Q: The target is the Leptospira death-on-curing protein: MSLTSIRYLSYEEILYIHKNQIEEYGGSFGIRDKSLLESAIAQPFSGFDNQEFHIGLIQKAAAYLFYLCKNHAFIDGNKRVALASALIFLDLNGVEMENQEDSLYEVTIGVADGSVSLESIIKTFEKLKL
The starting binder is this nanobody: QVQLQESGGGLVQAGGSLRLSCAASGSLHGFLIIGWYRQAPGKLRELVAAIFGTEYPIYADSVKGRFTISRDNAKNTVYLQMNSLKAEDTAVYYCNAILLTRTGPQKYWGQGTQVTVSS

This is the structural model for those sequences.
Amino acid sequence: MSLTSIRYLSYEEILYIHKNQIEEYGGSFGIRDKSLLESAIAQPFSGFDNQEFHIGLIQKAAAYLFYLCKNHAFIDGNKRVALASALIFLDLNGVEMENQEDSLYEVTIGVADGSVSLESIIKTFEKLKL
Amino acid sequence: QVQLQESGGGLVQAGGSLRLSCAASGSLHGFLIIGWYRQAPGKLRELVAAIFGTEYPIYADSVKGRFTISRDNAKNTVYLQMNSLKAEDTAVYYCNAILLTRTGPQKYWGQGTQVTVSS
């Protein structure tokens, strides 16, 4: 059996990340689409026919970034929440990352505008893993 | 720039208790996560316990039911109450805080405090 279970972020924890980012750095509170938010939060542990969509901690973190950003479920702060959620997920699961927040934010902008794929996020995280 | 200082470590017999403190040099307002990691010789640093904001404690499976994390905002201090200590809990315990900036998380670490559990 696994020695550790994977620590996913809850709906409430992602809402707290969002609240923190709006309170500290500005923007409007609010959820634009609750279904899209729930869908994005579920992606890292979702699957079909006993097969997970995203296998591995890096892949699951990339899914947080990608789907929270693409689903655009908040009024404001979607990019910030997406990147923060991915990096917090990795930290809670013991994955240390090289400090490259400026470059990771540029990647996140690219996810939002459609120029960066999920696979590109995975490759970026793999290069930054310590 | 926030500085974190741990205290309360020491030598304790198995089955005993210790309370670790982490004092911050500034306000803990705005910090996303504050908590405790530990590192035993020859092992990777691992999460022990943390608080998301002010409400959401997180515990490693190995410490659930024995350790309790709490936060005193008036004192800018986070506590780790460690009960029913085992030899396996012997490690350097580090306070960690995560400030979520506009461009991502920024992590702060204390210097560590040794906890040694003797049989």

A: All structures and binding outcomes here are computer predictions, not measurements.

Q: Does the F52H, T103D mutant (numbered sequentially along the nanobody) lose affinity for the target?

A: Yes, predicted affinity drops sharply, so the starting design remains the incumbent, the best so far. Binder F52 in CDR2 rests against target E13, Y16 and I17, while T103 in CDR3 only grazes the target. The mutant cannot be placed reliably. A more polar ring at 52 may suit that patch poorly, but either change could be responsible.

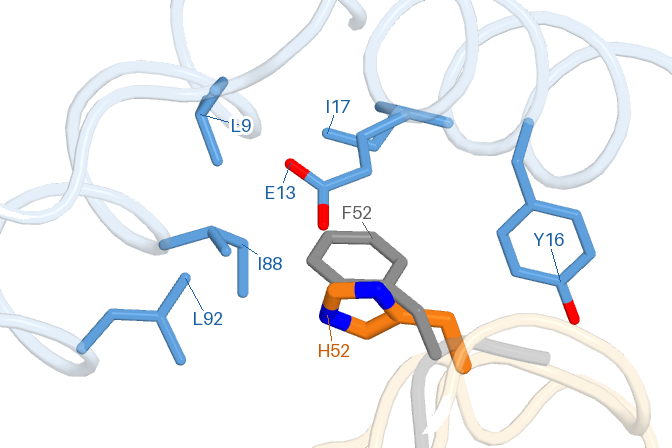
F52H is shown with the old side chain gray, the new one orange, and target residues including E13, Y16 and I17 blue. Dashes in these pictures mark polar contacts in a single prediction; only those that persist from model to model count as bonds in the text.

Q: Does the F52G, R102I mutant outperform the incumbent at binding?

A: No, it is predicted to underperform badly, with no dependable bound structure. Glycine removes the ring lying against target Y16 and I17, and isoleucine replaces the CDR3 arginine that leans on target Y25. Both could cost packing.

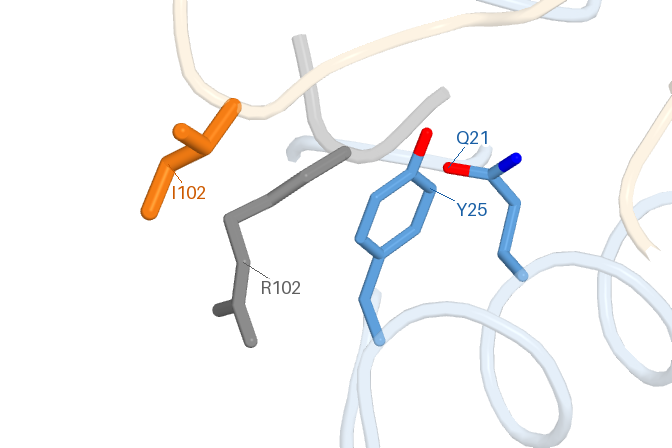
R102I is shown beside target Q21 and Y25.

Q: Determine whether binding rises after L32Y and Y56K.

A: No, predicted binding falls steeply. Binder L32 in CDR1 nestles among target Y16, I17, N20 and I88, and binder Y56 lies against target E12 and Y16. Tyrosine may crowd the first site and lysine may pack poorly at the second, but there is no trustworthy mutant pose to confirm either.

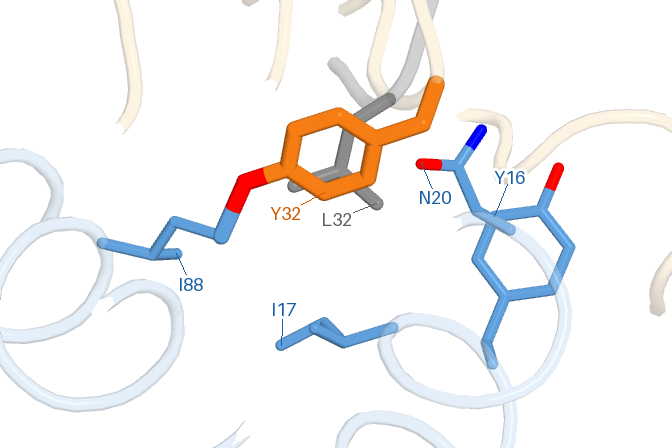
L32Y is shown among target Y16, I17, N20 and I88.

Q: Were the binder to carry F31W and T101V, how would it fare?

A: Likely worse than the incumbent. Binder position 31 goes from no stable contact to brushing target Y16 and N20. Binder T101 only skims target Q21 and Y25, whereas V101 forms a backbone hydrogen bond to Y25. Neighboring R102 stops packing against that tyrosine, however, which may outweigh the gain.

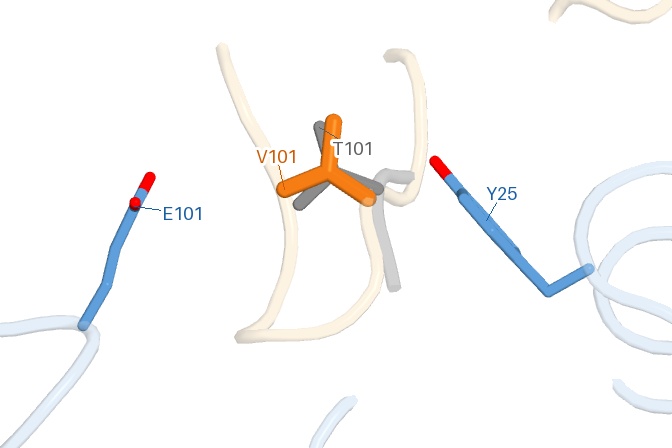
T101V is shown near target Y25 and E101.

Q: Is it true, as my colleague thinks, that the T103S, K107G mutant binds more poorly than the incumbent?

A: Yes, it is predicted to bind far more poorly, and its placement is uncertain. Binder T103 has only glancing contacts, but K107 in CDR3 forms a salt bridge with target D91. Glycine leaves no side chain there and may loosen the loop, though its effect is not isolated.

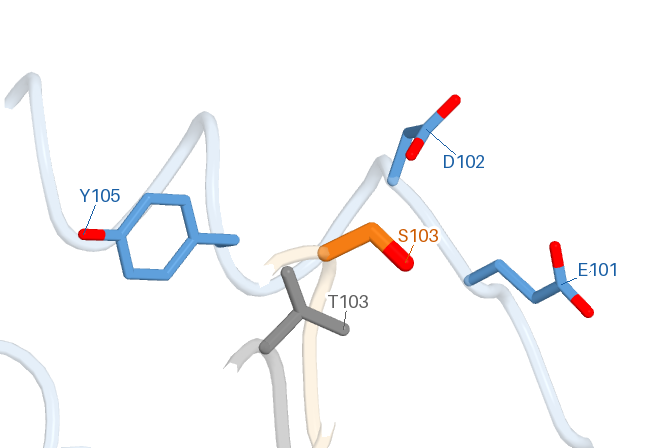
T103S is shown near target E101, D102 and Y105.

Q: Does the F52H, R102L mutant lose affinity?

A: Yes, the predicted loss is large, and no convincing pose emerges. The changes replace binder side chains that pack against target E13, Y16 and I17 at one site and Y25 at the other. Histidine at 52 again looks suspect, but again it has company.

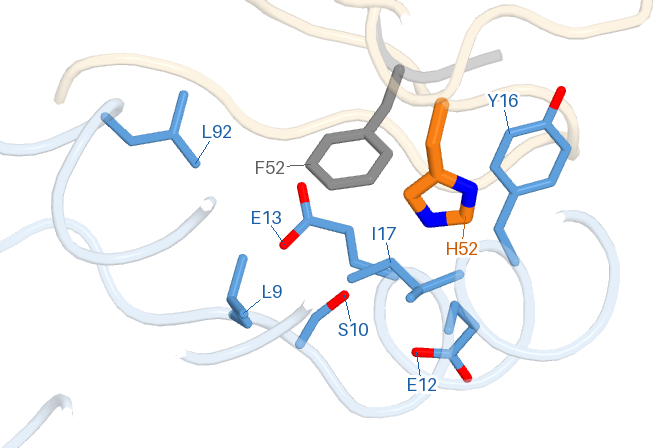
F52H is shown with target E13, Y16, I17 and L92.

Q: Does the T101L, T103Y mutant outperform the incumbent?

A: No, they are predicted to perform alike, so the starting design stays. Binder L101, like the threonine, only skims target Q21 and Y25. Binder Y103 turns a light touch on target Y105 into packing, and binder R102 gains a backbone hydrogen bond to target Y25. These added contacts bring no evident benefit.

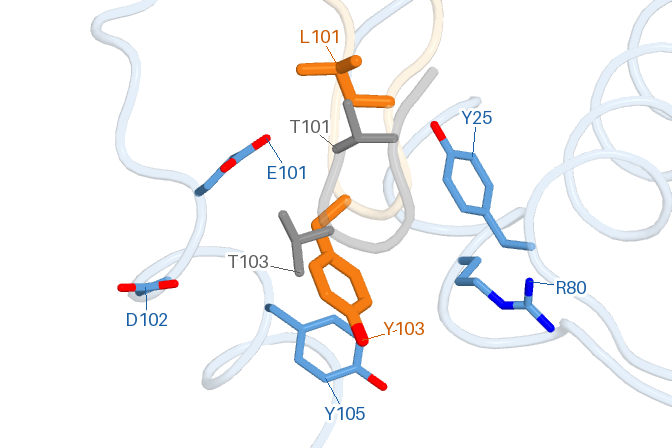
T103Y and T101L are shown with target Y25, E101 and Y105.

Q: Determine whether binding rises after N96M and K107F.

A: Yes, predicted binding rises, and this mutant becomes the incumbent. Binder F107 packs against target D91 in place of the salt bridge, and binder M96 brushes D91 where asparagine had no lasting contact. Binder T101 gains a backbone hydrogen bond to target Q21, while binder L32 leaves target I88. Position 107 apparently needs no positive charge, although neither change can take sole credit.

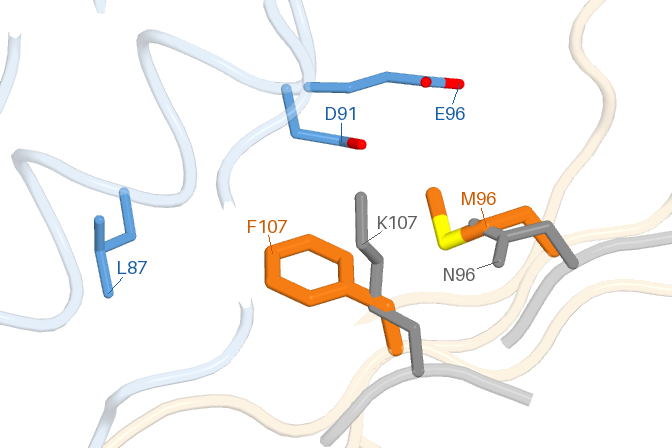
K107F and N96M are shown with target L87, D91 and E96.

Q: Were the binder to carry G53W, T101M and F107Y, how would it fare?

A: Likely far worse than the incumbent. Before the changes, binder G53 grazes target Y16, T101 bonds to target Q21 through its backbone, and F107 lies against target D91. Tryptophan may not fit where glycine sits, but three changes and no reliable pose leave the cause open.

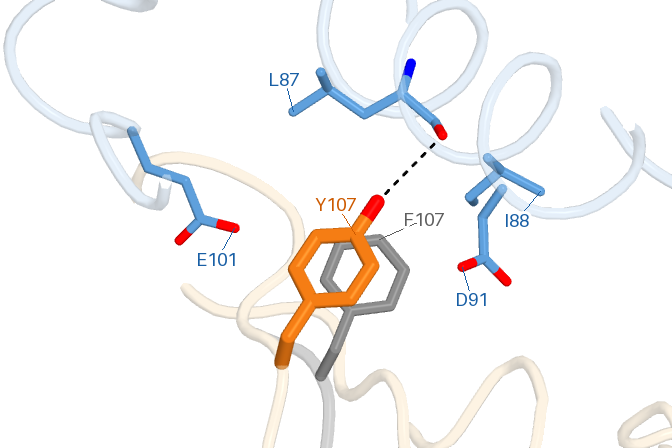
F107Y is shown near target L87, I88 and D91.

Q: My colleague expects the T101L, R102N mutant to bind more poorly than the incumbent. Is that so?

A: Yes, predicted binding is weaker. Binder L101 loses the backbone bond to target Q21. Binder N102 replaces an awkward like-charge approach to target R80 with a hydrogen bond, but gives up arginine's packing and hydrogen bond with target Y25. Binder G30 and F52 also lose contacts with target N20 and Y16, respectively. Together these losses seem to outweigh the charge relief.

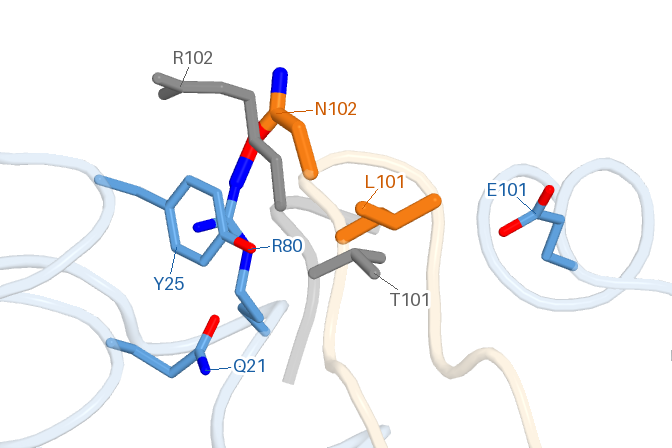
R102N and T101L are shown with target Q21, Y25 and R80.

Q: Does the F52N, Q106R mutant lose affinity?

A: Yes, much of the predicted affinity is lost, and the binder has no settled placement. Binder F52 covers target E13 and Y16, whereas Q106 hardly reaches target E101. A small polar residue at 52 plausibly sacrifices hydrophobic packing, though Q106R may contribute.

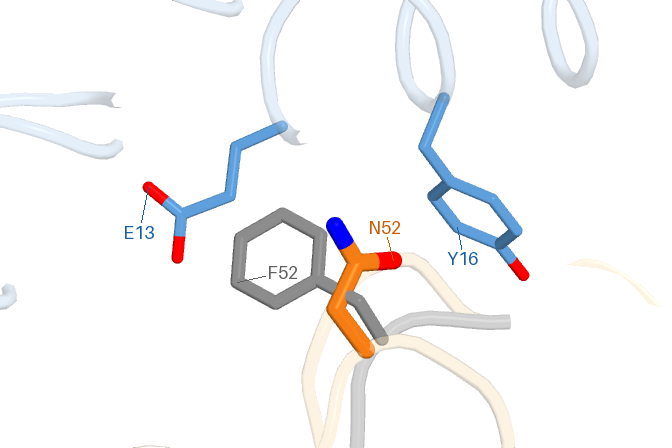
F52N is shown beside target E13 and Y16.

Q: Does the I33K, G104D mutant outperform the incumbent?

A: Yes, it is predicted to outperform, and both changes carry forward. In CDR1, K33 keeps isoleucine's packing against target I88 and adds a salt bridge with target D91, a dual role suited to lysine's long chain and charged tip. Binder position 104 goes from grazing target E101 to sitting near the like-charged target D102, which does not explain a gain.

The whole pose also shifts. Binder L32 moves from target I17 and N20 to A84 and I88, binder F52 reaches target I88, and binder G30 loses its bond to target N20.

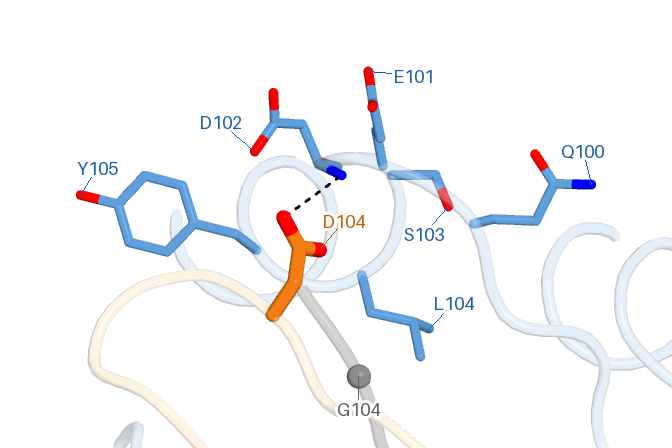
G104D is shown near target E101, D102 and S103, with the old binder laid onto the new pose.

Q: Determine whether binding rises after H29F and Y56F.

A: No, computed binding falls a long way. In CDR1, F29 still packs against target E24 but cannot make histidine's hydrogen bond to it. Binder F56 keeps tyrosine's contacts with target E13 and Y16. The lost bond is therefore the likelier cause, since it leaves a carboxylate beside a nonpolar ring.

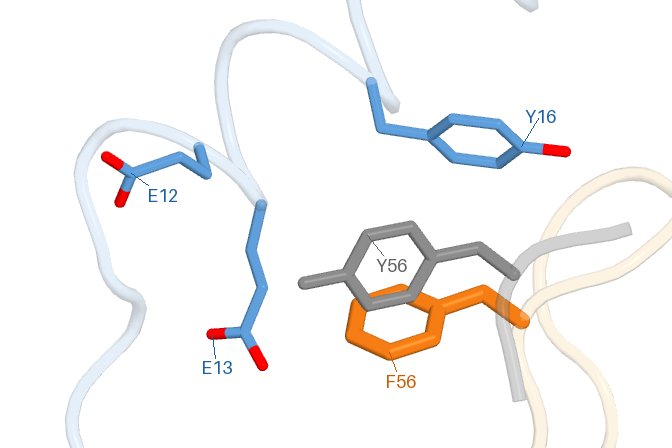
Y56F is shown with target E12, E13 and Y16.

Q: Were the binder to carry M96N, L100F and T103Q, how would it fare?

A: Likely better, and it becomes the incumbent. In CDR3, F100 keeps leucine's contacts with target Y25, L83 and A84, adds packing against R80 and Y105, and gains a backbone bond to R80. Binder Q103 gives up threonine's packing on target Y105, while the restored N96 brushes target D91 as methionine did. Binder Y37, I58 and I98 also gain packing. The larger ring may fill its site better, but the three changes arrive together.

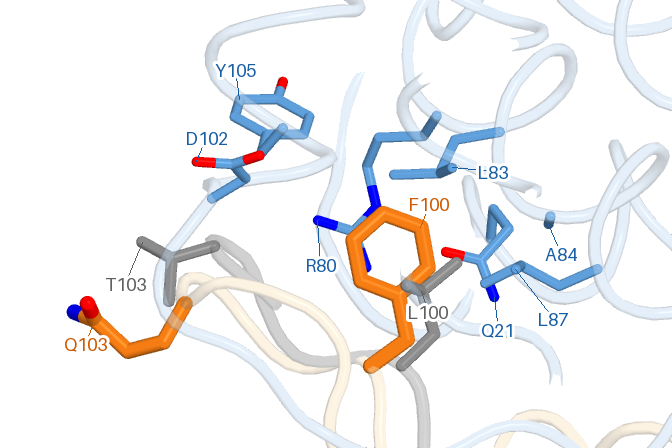
L100F and T103Q are shown with target R80, L83, A84 and Y105.

Q: Is my colleague right that the L32D, P105F mutant binds more poorly than the incumbent?

A: Yes, predicted binding is far weaker. Binder D32 trades leucine's packing against target A84 and I88 for hydrogen bonds to N20 and Q21. Binder F105 keeps proline's contacts with target L87 and L104, loses L83, and reaches N99 and Q100. Among other rearrangements, binder F52 loses its backbone bond to target Y16. Burying a charge could be costly, as could removing proline's restraint on the loop.

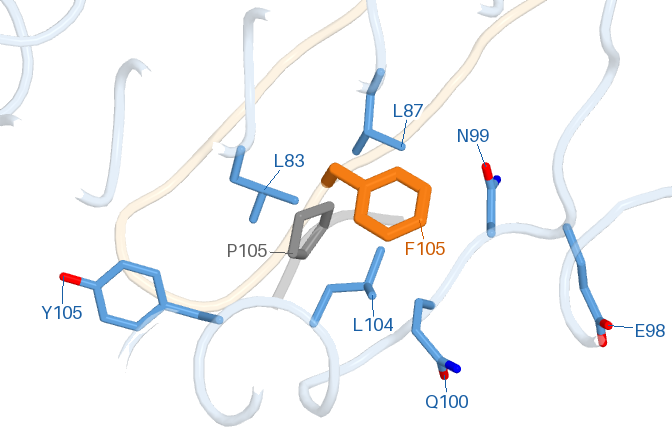
P105F is shown with target L83, L87, N99 and L104.

Q: Does the F52L, Y56F mutant lose affinity?

A: No, it gains predicted affinity and becomes the incumbent. Binder L52 keeps the backbone bond to target Y16 and the packing against Y16 and I88, dropping only L92. Binder F56 still lies on target E13 and Y16. Nearby, binder T54 gains a hydrogen bond to target Y16, and binder E55 a salt bridge with target K19. A smaller hydrophobic residue may let CDR2 settle better. This result also points toward H29F as the trouble in the earlier Y56F pairing.

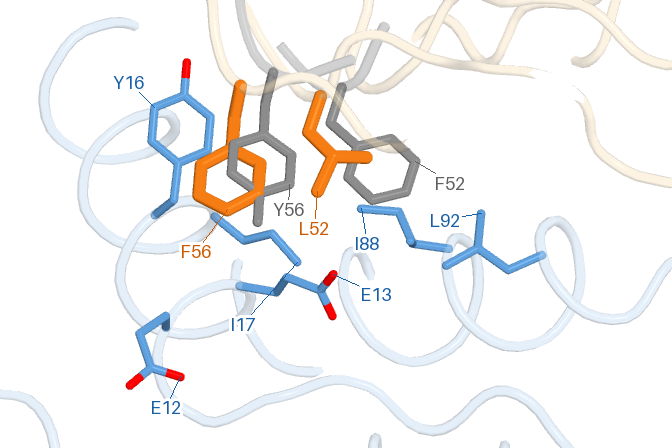
F52L and Y56F are shown with target E13, Y16, I88 and L92.

Q: Does the I98E, F100L mutant outperform the incumbent?

A: No, it is predicted to underperform by a wide margin. Binder E98 still touches target L87, but puts a negative charge beside target D91, where isoleucine packed. Binder L100 keeps its backbone bonds but loses the ring's packing against target R80 and Y105. The salt bridge to target K19 and a hydrogen bond to target S103 also disappear. Repulsion and poorer filling may both contribute.

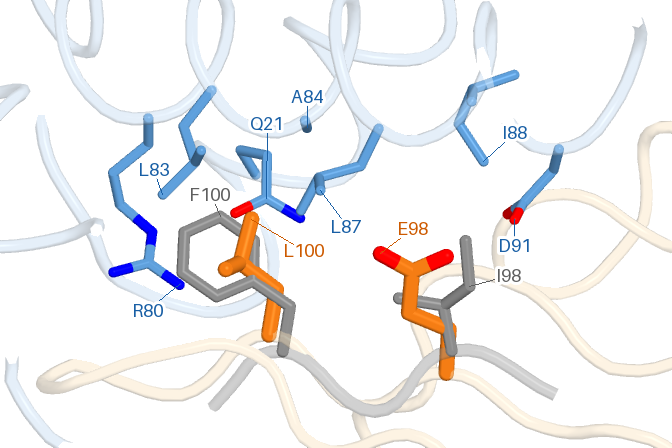
F100L and I98E are shown with target R80, L83, L87 and D91.

Q: Which design is best overall?

A: The one carrying I33K, F52L, Y56F, L100F, T103Q, G104D and K107F. It is predicted to bind far better than the starting design, with a confidently modelled interface.

Its sequence is: QVQLQESGGGLVQAGGSLRLSCAASGSLHGFLKIGWYRQAPGKLRELVAAILGTEFPIYADSVKGRFTISRDNAKNTVYLQMNSLKAEDTAVYYCNAILFTRQDPQFYWGQGTQVTVSS

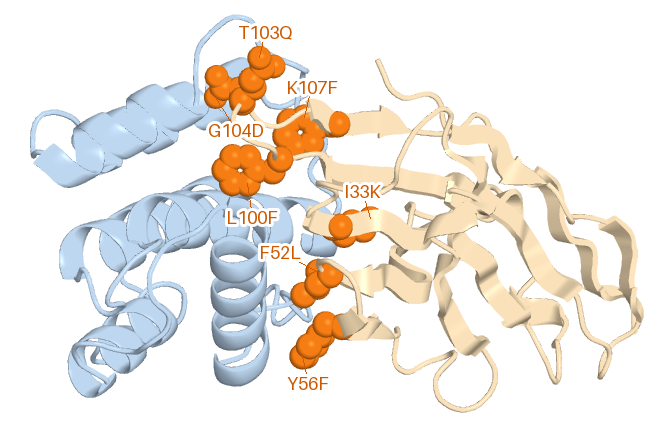
The final complex is shown with the target pale blue, the binder pale orange, and side chains that differ from the start as orange spheres.

Q: What does this target want from a binder?

A: The predictions favor hydrophobic cover for its helices, bordered by matched polar contacts. In CDR3, that means aromatic F100 against target R80, L83, A84 and Y105, with binder I98, P105 and F107 around target L87. Binder L32 covers target A84 and I88, while in CDR2 a leucine at 52 and an aromatic ring at 56 meet target Y16.

The favored polar partners are binder K33 and framework Y37 for target D91, a hydrogen-bonding side chain such as binder H29 for target E24, and binder E55 for target K19. Binder R102 rests on target Y25, and binder D104 bonds to target S103 and the backbone beside it.

The predictions disfavor glycine or polar residues at binder position 52, aspartate or tyrosine at 32, phenylalanine at 29, glycine at 107, and an acid facing target D91. Every mutant combines changes, so these preferences at single positions remain inferences.